The target was the endoribonuclease YbeY.

Target sequence: MNQVIDLQQKIQFDIAAICSYADSLSDAIAEAAGKTFSVAFISNERMKQLNSTFRGKDAATDVLSFPFEAQPFEPESDEIGDIVISAEQAQKQAAENGLSLEGEIKQLILHGVLHLCGYDHETDDGEMNARELELRDELGI

Starting minibinder sequence: REFYRYFYSRDDGERVRIPSAEYYLFFILNLFSDDDDDVGDDTRGTRARLFARFLSRYLALLAYLQ

Backbone model:
């Protein structure tokens, strides 16, 4: 079961629907089958803090994805990583993209999960973009 | 010896490297340890599980490095 937690109070959304969606990704994505991930929703202030600490940027962003990399001393794990989303940034982008907030959140989570599964569109030949479009079509998002 | 996490930001697309200890500590201290105004027992329980998970990973890292 994937862990979804809302750590902010400015933006309201249906977290139960997002929990169900996150679990459906584990079923729909062969690369994530039998694996788990977490999603945390935070404020722009917390996202700005994360961005400043780890990227040296004094700004919020929409999503950060942190793959779990098993080290030599660690046993095999079904965890693939953690995703952190600014709910405020997602709301802004949903409006700009003509999407519902829930729809924007679902797209951000899908994108993040593909990174957790090892996709990297900076180093591939289009496989991540193609996989993302395929999955969005299958999931109706 | 140091261990690293990598992460992706959607806006720049490149992997960014961070020390694993800094990653775990930041989440422990700044995200999962703060009292939040959320009222559901599920939210508090989920925060406690994530706190314990990140703490366990951090302590395992420290034990290995010794």
């Amino acid at each position: 079961m994937n862990q979804v937690i809302d750590l902010q109070q400015k933006i309201q959304f249906d977290i139960a629907a997002i929990c169900s969606y996150a679990d459906s990704l584990s079923d729909a994505i062969a690369e994530a089958a039998g694996k788990t991930f977490s999603v945390a929703f935070i404020s722009n202030e917390r996202m700005k803090q994360l961005n400043s600490t780890f990227r040296g940027k004094d700004a919020a962003t929409d999503v950060l994805s942190f793959p779990f990399e098993a080290q030599p001393f660690e046993p095999e794990s079904d965890e693939i990583g953690d995703i952190v989303i600014s709910a405020e940034q997602a709301q802004k982008q949903a409006a700009e993209n003509g999407l519902s907030l829930e729809g924007e959140i679902k797209q951000l989570i899908l994108h993040g999960v593909l990174h957790l599964c090892g996709y990297d569109h900076e180093t591939d030949d289009g496989e991540m973009n193609a996989r993302e479009l395929e999955l969005r079509d299958e999931l109706g998002i | 010896r140091e261990f690293y996490r990598y992460f992706y930001s959607r806006d720049d697309g490149e992997r960014v490297r961070i020390p694993s200890a800094e990653y775990y500590l930041f989440f422990i201290l700044n995200l999962f340890s703060d009292d939040d105004d959320d009222v559901g027992d599920d939210t508090r329980g989920t925060r406690a599980r994530l706190f314990a998970r990140f703490l366990s990973r951090y302590l395992a890292l420290l034990a290995y490095l010794q």

Every structure and every judgement of binding described here came from computation, and none was measured experimentally.

## Mutant 1: D38N

The edit D38N left predicted binding essentially unchanged. Binder Asp38, in a loop, had only grazed target Gln9, whereas the neutral asparagine lay against it and formed a hydrogen bond. Binder Thr46 also reached target Gln3. These additions brought no clear benefit, and the starting design remained the current lead.

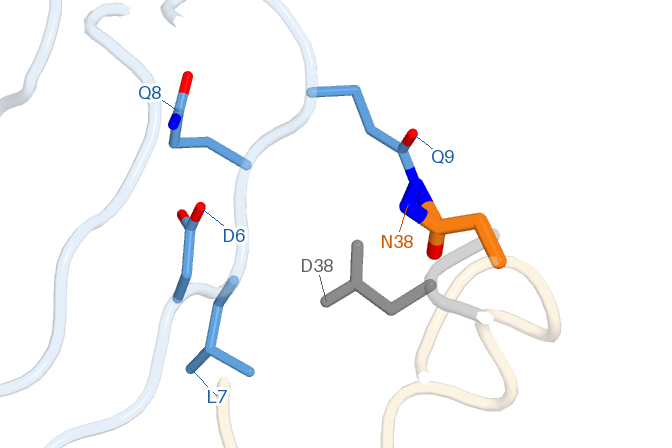
D38N beside target Asp6, Leu7, Gln8 and Gln9, with the old side chain in gray, the new one in orange and the target's residues in blue. Each close-up shows one of several predicted models, with close polar atoms joined by dashes; some don't hold up in repeat predictions, and the text doesn't count them.

## Mutant 2: R5F/F32I

With R5F/F32I, the modelled interaction got weaker. In the binder's first strand, Arg5 had hydrogen-bonded to the backbone of target Pro67 and rested on Phe68, while the binder's loop residue Phe32 had covered target Leu7. Phenylalanine cannot donate that hydrogen bond, and isoleucine has a shorter reach than the ring it replaced. The mutant could not be placed reliably on the target, however, and neither edit could be blamed individually.

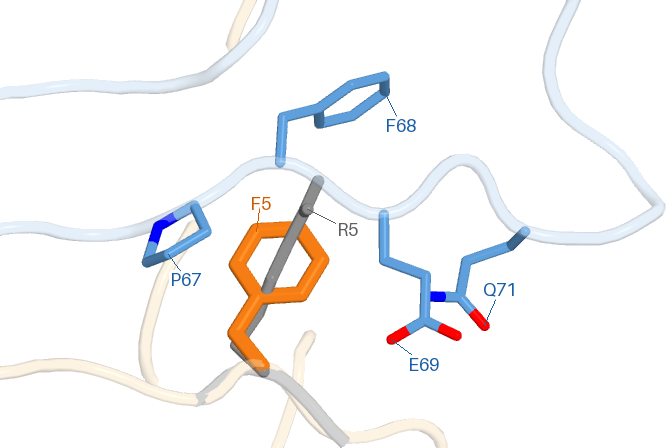
R5F with target Pro67, Phe68, Glu69 and Gln71.

## Mutant 3: Y8K/R57L

Y8K/R57L was predicted to impair binding severely. Binder Tyr8 had joined the first strand to target Ser65 through a backbone hydrogen bond, its side chain lying against Pro67, His115 and Asp120. Arg57, in the binder's second helix, had contacted target Phe68 and formed a salt bridge with Glu79. The pair thus removed an aromatic ring and a charge partner at once. Either loss may have mattered, but no dependable binding mode emerged.

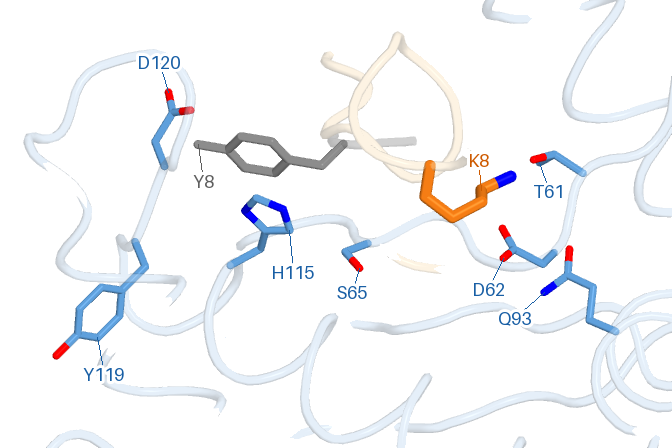
Y8K laid onto the earlier design's pose, near target Asp62, Ser65, His115, Tyr119 and Asp120.

## Mutant 4: E14D

E14D made no appreciable difference to the modelled interaction and was not retained. The binder's loop residue Glu14 had made only marginal contact with target Glu122, and the shorter aspartate still held a negative charge near that acid. Exchanging one carboxylate for another presumably left any repulsion much as it was.

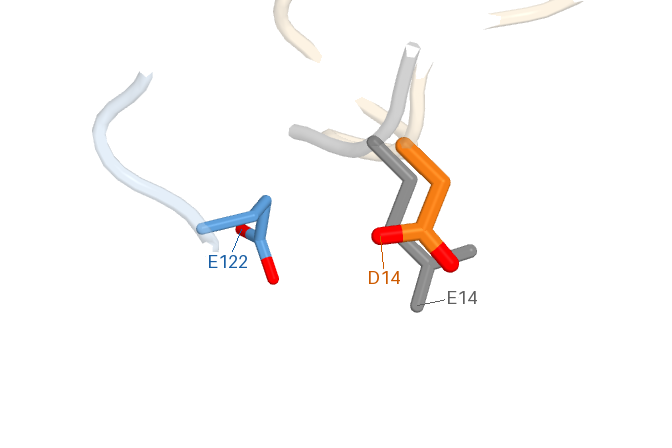
E14D next to target Glu122.

## Mutant 5: Y8R

On its own, Y8R was inferior by the score, and the position of the mutant on the target was uncertain. Arginine could in principle keep the backbone bond to target Ser65, so the likelier cause was the loss of the ring that had fitted against target Pro67, His115 and Asp120. As with lysine earlier, a flexible cation seemed a poor substitute for tyrosine, despite the nearby acid.

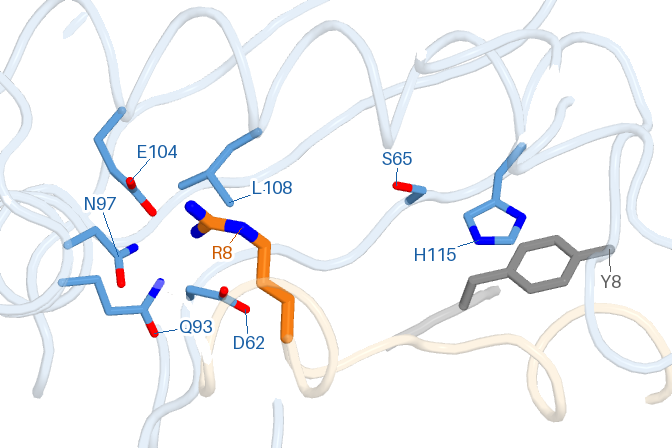
Y8R laid onto the earlier design's pose, near target Asp62, Ser65, Gln93, Glu104 and His115.

## Mutant 6: F27V/R53E

The modelled interaction became much weaker with F27V/R53E. Phe27, in the binder's first helix, had lain against the hydrophobic target residues Phe66 and Val84, and Arg53, in the second, had formed a salt bridge with target Glu79. Valine offers far less surface, and glutamate would turn attraction into repulsion. Both were plausible causes, although no trustworthy arrangement of the complex was obtained.

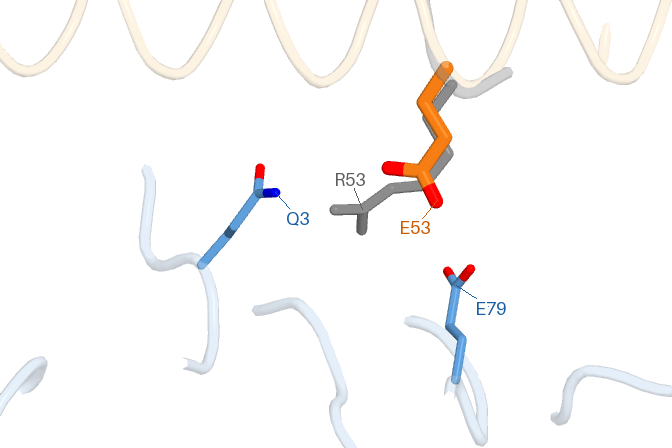
R53E with target Gln3 and Glu79.

## Mutant 7: F26M

F26M scored about level with the current lead and was not adopted. Phe26, in the binder's first helix, had spanned target Gln49, Leu50, Thr53 and Phe54, of which methionine kept only the hydrophobic Leu50 and Phe54. Binder Asn30 lost its hydrogen bond to target Gln49. Meanwhile binder Arg5 traded target Pro67 for bonds to Glu69 and Glu74, and binder Tyr4 bonded to target Gln71. Nonpolar contact may have sufficed at position 26, or these gains may have offset the losses.

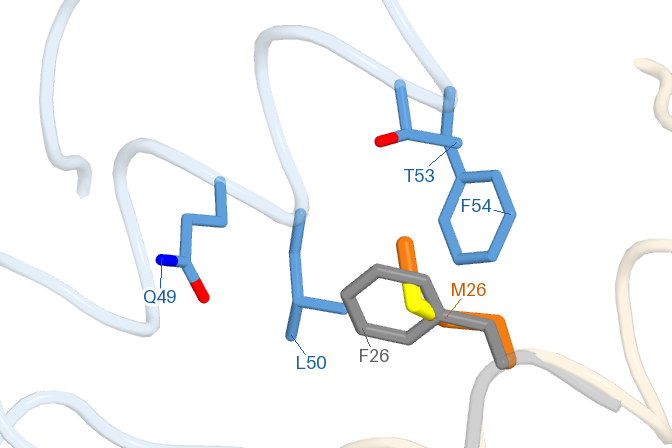
F26M with target Gln49, Leu50, Thr53 and Phe54.

## Mutant 8: F7L

F7L was predicted to improve binding greatly, and this mutant became the current lead. Phe7, in the binder's first strand, had sat among target Phe54, Arg55, Leu64 and Phe66. Leucine kept all but Phe54 and gained no new partner, so the contacts alone did not explain the result. One possibility was that a smaller but still hydrophobic side chain fitted the site with less strain than a rigid ring.

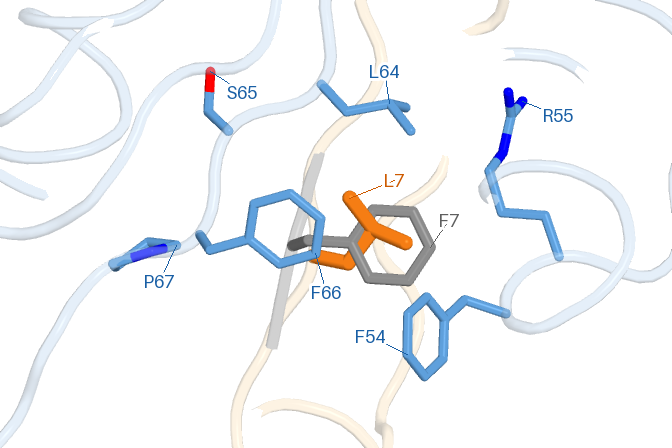
F7L among target Phe54, Arg55, Leu64 and Phe66.

## Mutant 9: G13D/R49K

Relative to the new lead, G13D/R49K weakened the modelled interaction. The binder's loop residue Gly13 had skirted target Asp120, His121 and Glu122, and aspartate now pressed against the like-charged Glu122. In the binder's second helix, Lys49 hardly reached target Gln3, to which arginine had hydrogen-bonded. Binder Tyr6 gained contact with target Glu69, but binder Asp37 lost a hold on target Gln9 that the current lead possessed. Repulsion, reduced loop flexibility or the missing bonds could each have contributed.

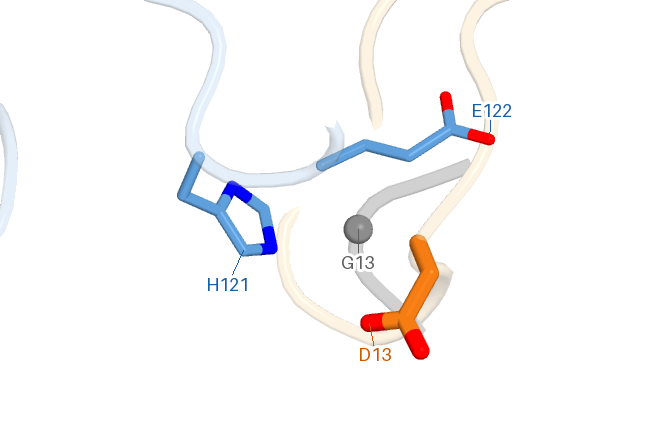
G13D beside target His121 and Glu122.

## Mutant 10: F27M/L61V

F27M/L61V proved inferior by the score. Binder Met27 lost target Phe66 and only brushed Val84, while Val61, in the second helix, largely withdrew from target Phe73, which leucine had covered. A new hydrogen bond from binder Arg57 to target Ser77 did not compensate. Both edits thinned hydrophobic contact, a likely cause that could not be apportioned between them.

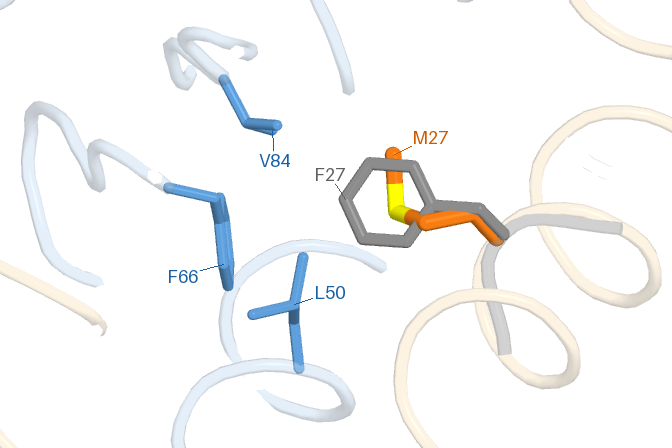
F27M with target Leu50, Phe66 and Val84.

## Mutant 11: F26Y

Predicted binding was impaired by F26Y. Like methionine before it, binder Tyr26 retained target Leu50 and Phe54 but not Gln49 or Thr53. Binder Leu31 also left target Arg46, and binder Asp37 lost its backbone bond to target Gln9. Since methionine had been tolerated in the starting design, the added hydroxyl was the suspect, perhaps being awkward to accommodate on a rigid ring in this nonpolar patch.

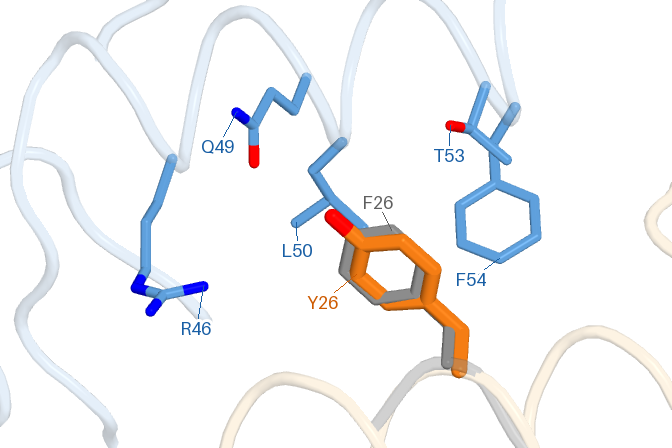
F26Y with target Arg46, Gln49, Leu50, Thr53 and Phe54.

## Mutant 12: R5V/L61V

R5V/L61V made the modelled interaction markedly weaker. Binder Val5 scarcely reached target Pro67 and replaced neither arginine's hydrogen bond there nor its contact with Phe68. Binder Val61 stayed against target Phe73 this time. Suspicion therefore fell on the short side chain at position 5, although L61V had now appeared in two unfavorable pairs and could not be cleared.

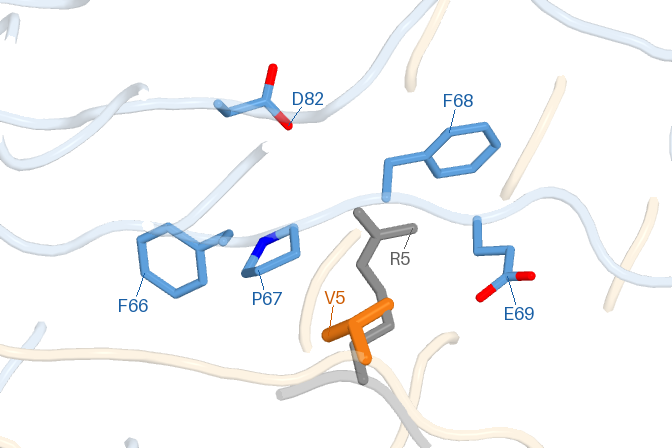
R5V with target Phe66, Pro67, Phe68 and Glu69.

## Mutant 13: V39I

Predicted binding held steady with V39I, and the current lead was kept. Neither valine nor isoleucine at this binder loop position made lasting contact with the target, so the extra carbon apparently had nothing to engage.

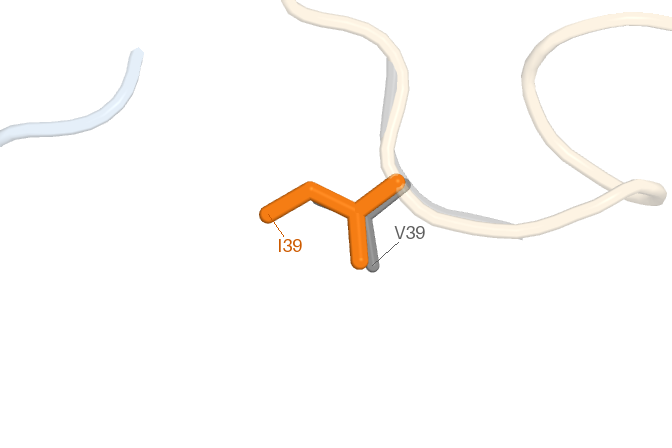
V39I, with no target residue close enough to be drawn.

## Mutant 14: L7Q/S33G

L7Q/S33G was far inferior by the score. Binder Gln7 touched the same target residues as leucine, Arg55, Leu64 and Phe66, but brought a polar amide into largely nonpolar surroundings, probably at a cost in desolvation. In the adjoining binder loop, Arg10 gained a salt bridge to target Glu104, while Asp11 lost its bridge to target Arg55 and approached the like-charged Asp62. Binder position 33 had no stable target contact before or after, though glycine may have loosened its loop, since nearby Leu31 and Asp37 both lost interactions.

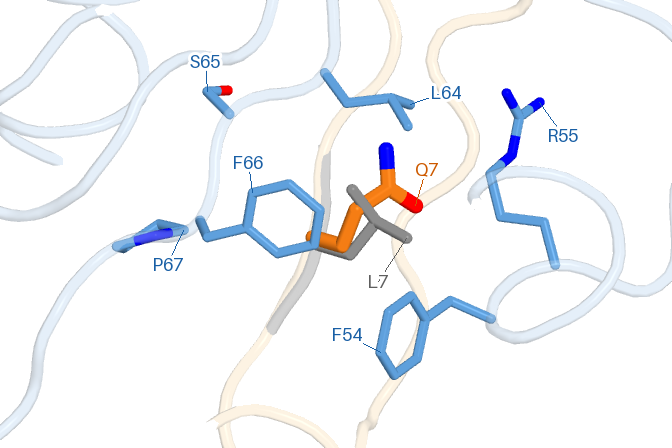
L7Q among target Phe54, Arg55, Leu64 and Phe66.

## Mutant 15: F3I/I18R

A large impairment of binding was predicted for F3I/I18R. In a binder loop, Ile3 preserved phenylalanine's contacts with target Gln71 and Phe73. Ile18, in the second strand, had lain against target Phe54 and Phe66, whereas arginine gave up Phe66 and hydrogen-bonded to the backbone of Phe54. Binder Leu7, Glu22 and Tyr23 also came against that target phenylalanine. Placing a charge in this aromatic patch seemed the likelier cause, but the edits were not tested separately.

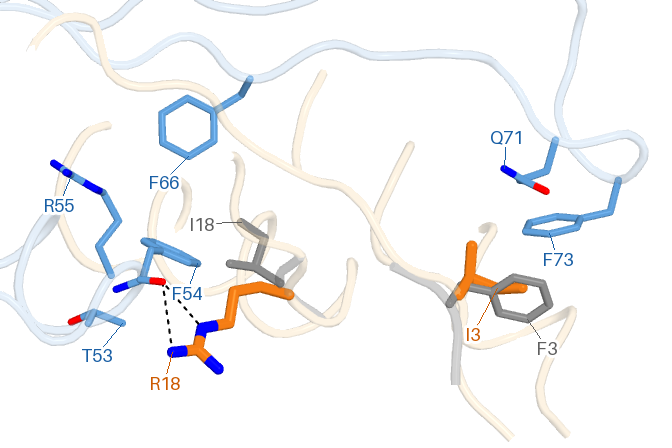
I18R and F3I with target Phe54, Arg55, Phe66, Gln71 and Phe73.

## Mutant 16: R10W/F32D

Under R10W/F32D, the modelled interaction weakened sharply. The binder's loop residue Arg10 had lain along target Val63, Leu108 and His111 while forming a salt bridge with Asp62. Tryptophan kept the packing but lost Asp62. Binder Asp32 abandoned target Leu7, a poor partner for a carboxylate, and binder Phe26 and Leu31 shed contacts too. Scattered gains elsewhere evidently did not make up for the combined loss of charge pairing and hydrophobic contact.

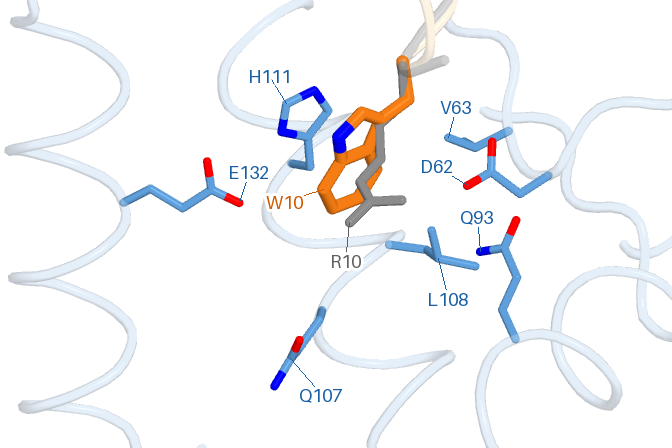
R10W with target Asp62, Val63, Leu108 and His111.

## Mutant 17: R5M/L31I

With R5M/L31I, the modelled interaction got stronger, and both edits were carried forward. Binder Met5 exchanged arginine's contacts with target Pro67 and Phe68 for packing against Phe66 and Glu69. Ile31, in the first helix, stayed on target Arg46 as leucine had. Binder Leu7 reached target Phe54 and binder Phe27 reached target Leu50, although binder Asp37 slipped off target Gln9. A long, flexible, nonpolar chain may have suited position 5 better than a rigid ring or a short valine, but the credit belonged to the pair.

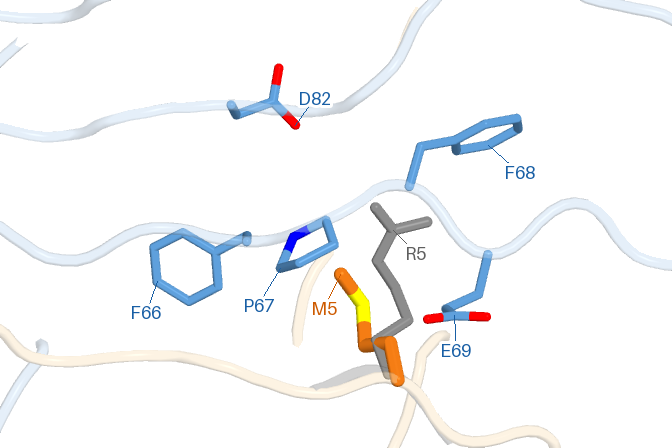
R5M with target Phe66, Pro67, Phe68 and Glu69.

## The resulting design and the target's preferences

The best design carried R5M/F7L/L31I. It was far superior to the start by the score, and its interface was predicted with confidence.

Final sequence: REFYMYLYSRDDGERVRIPSAEYYLFFILNIFSDDDDDVGDDTRGTRARLFARFLSRYLALLAYLQ

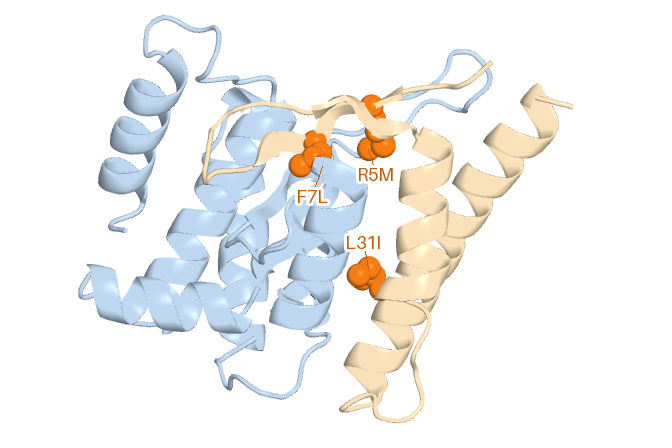
The whole final complex, with the target in pale blue, the binder in pale orange and the side chains that differ from the start as orange spheres.

The predictions favored a binder that surrounded target Phe54 and Phe66 with well-fitted hydrophobic side chains. The clearest evidence came from single edits: leucine surpassed phenylalanine at binder position 7, tyrosine surpassed arginine at position 8 beside target Pro67 and His115, and position 26 accepted phenylalanine or methionine more readily than tyrosine. Paired edits suggested, less firmly, Met5 together with Ile31, and the retention of Ile18 and Phe27 in this core. They likewise supported binder Phe32 against target Leu7, and binder Phe3 and Leu61 against target Phe73.

Around the core, the favored designs kept complementary polar partners: binder Arg10 for target Asp62, binder Asp11 and Asp12 for target Arg55, binder Arg53 and Arg57 for target Glu79, and binder Arg49 for target Gln3. None of these was tested in isolation. The predictions counselled against polar or charged side chains at binder positions 7, 18 and 32, cations at position 8, valine at positions 5, 27 and 61, and new acids facing target Glu79 or Glu122. Conservative edits at the peripheral binder positions 14, 38 and 39 offered no predicted gain.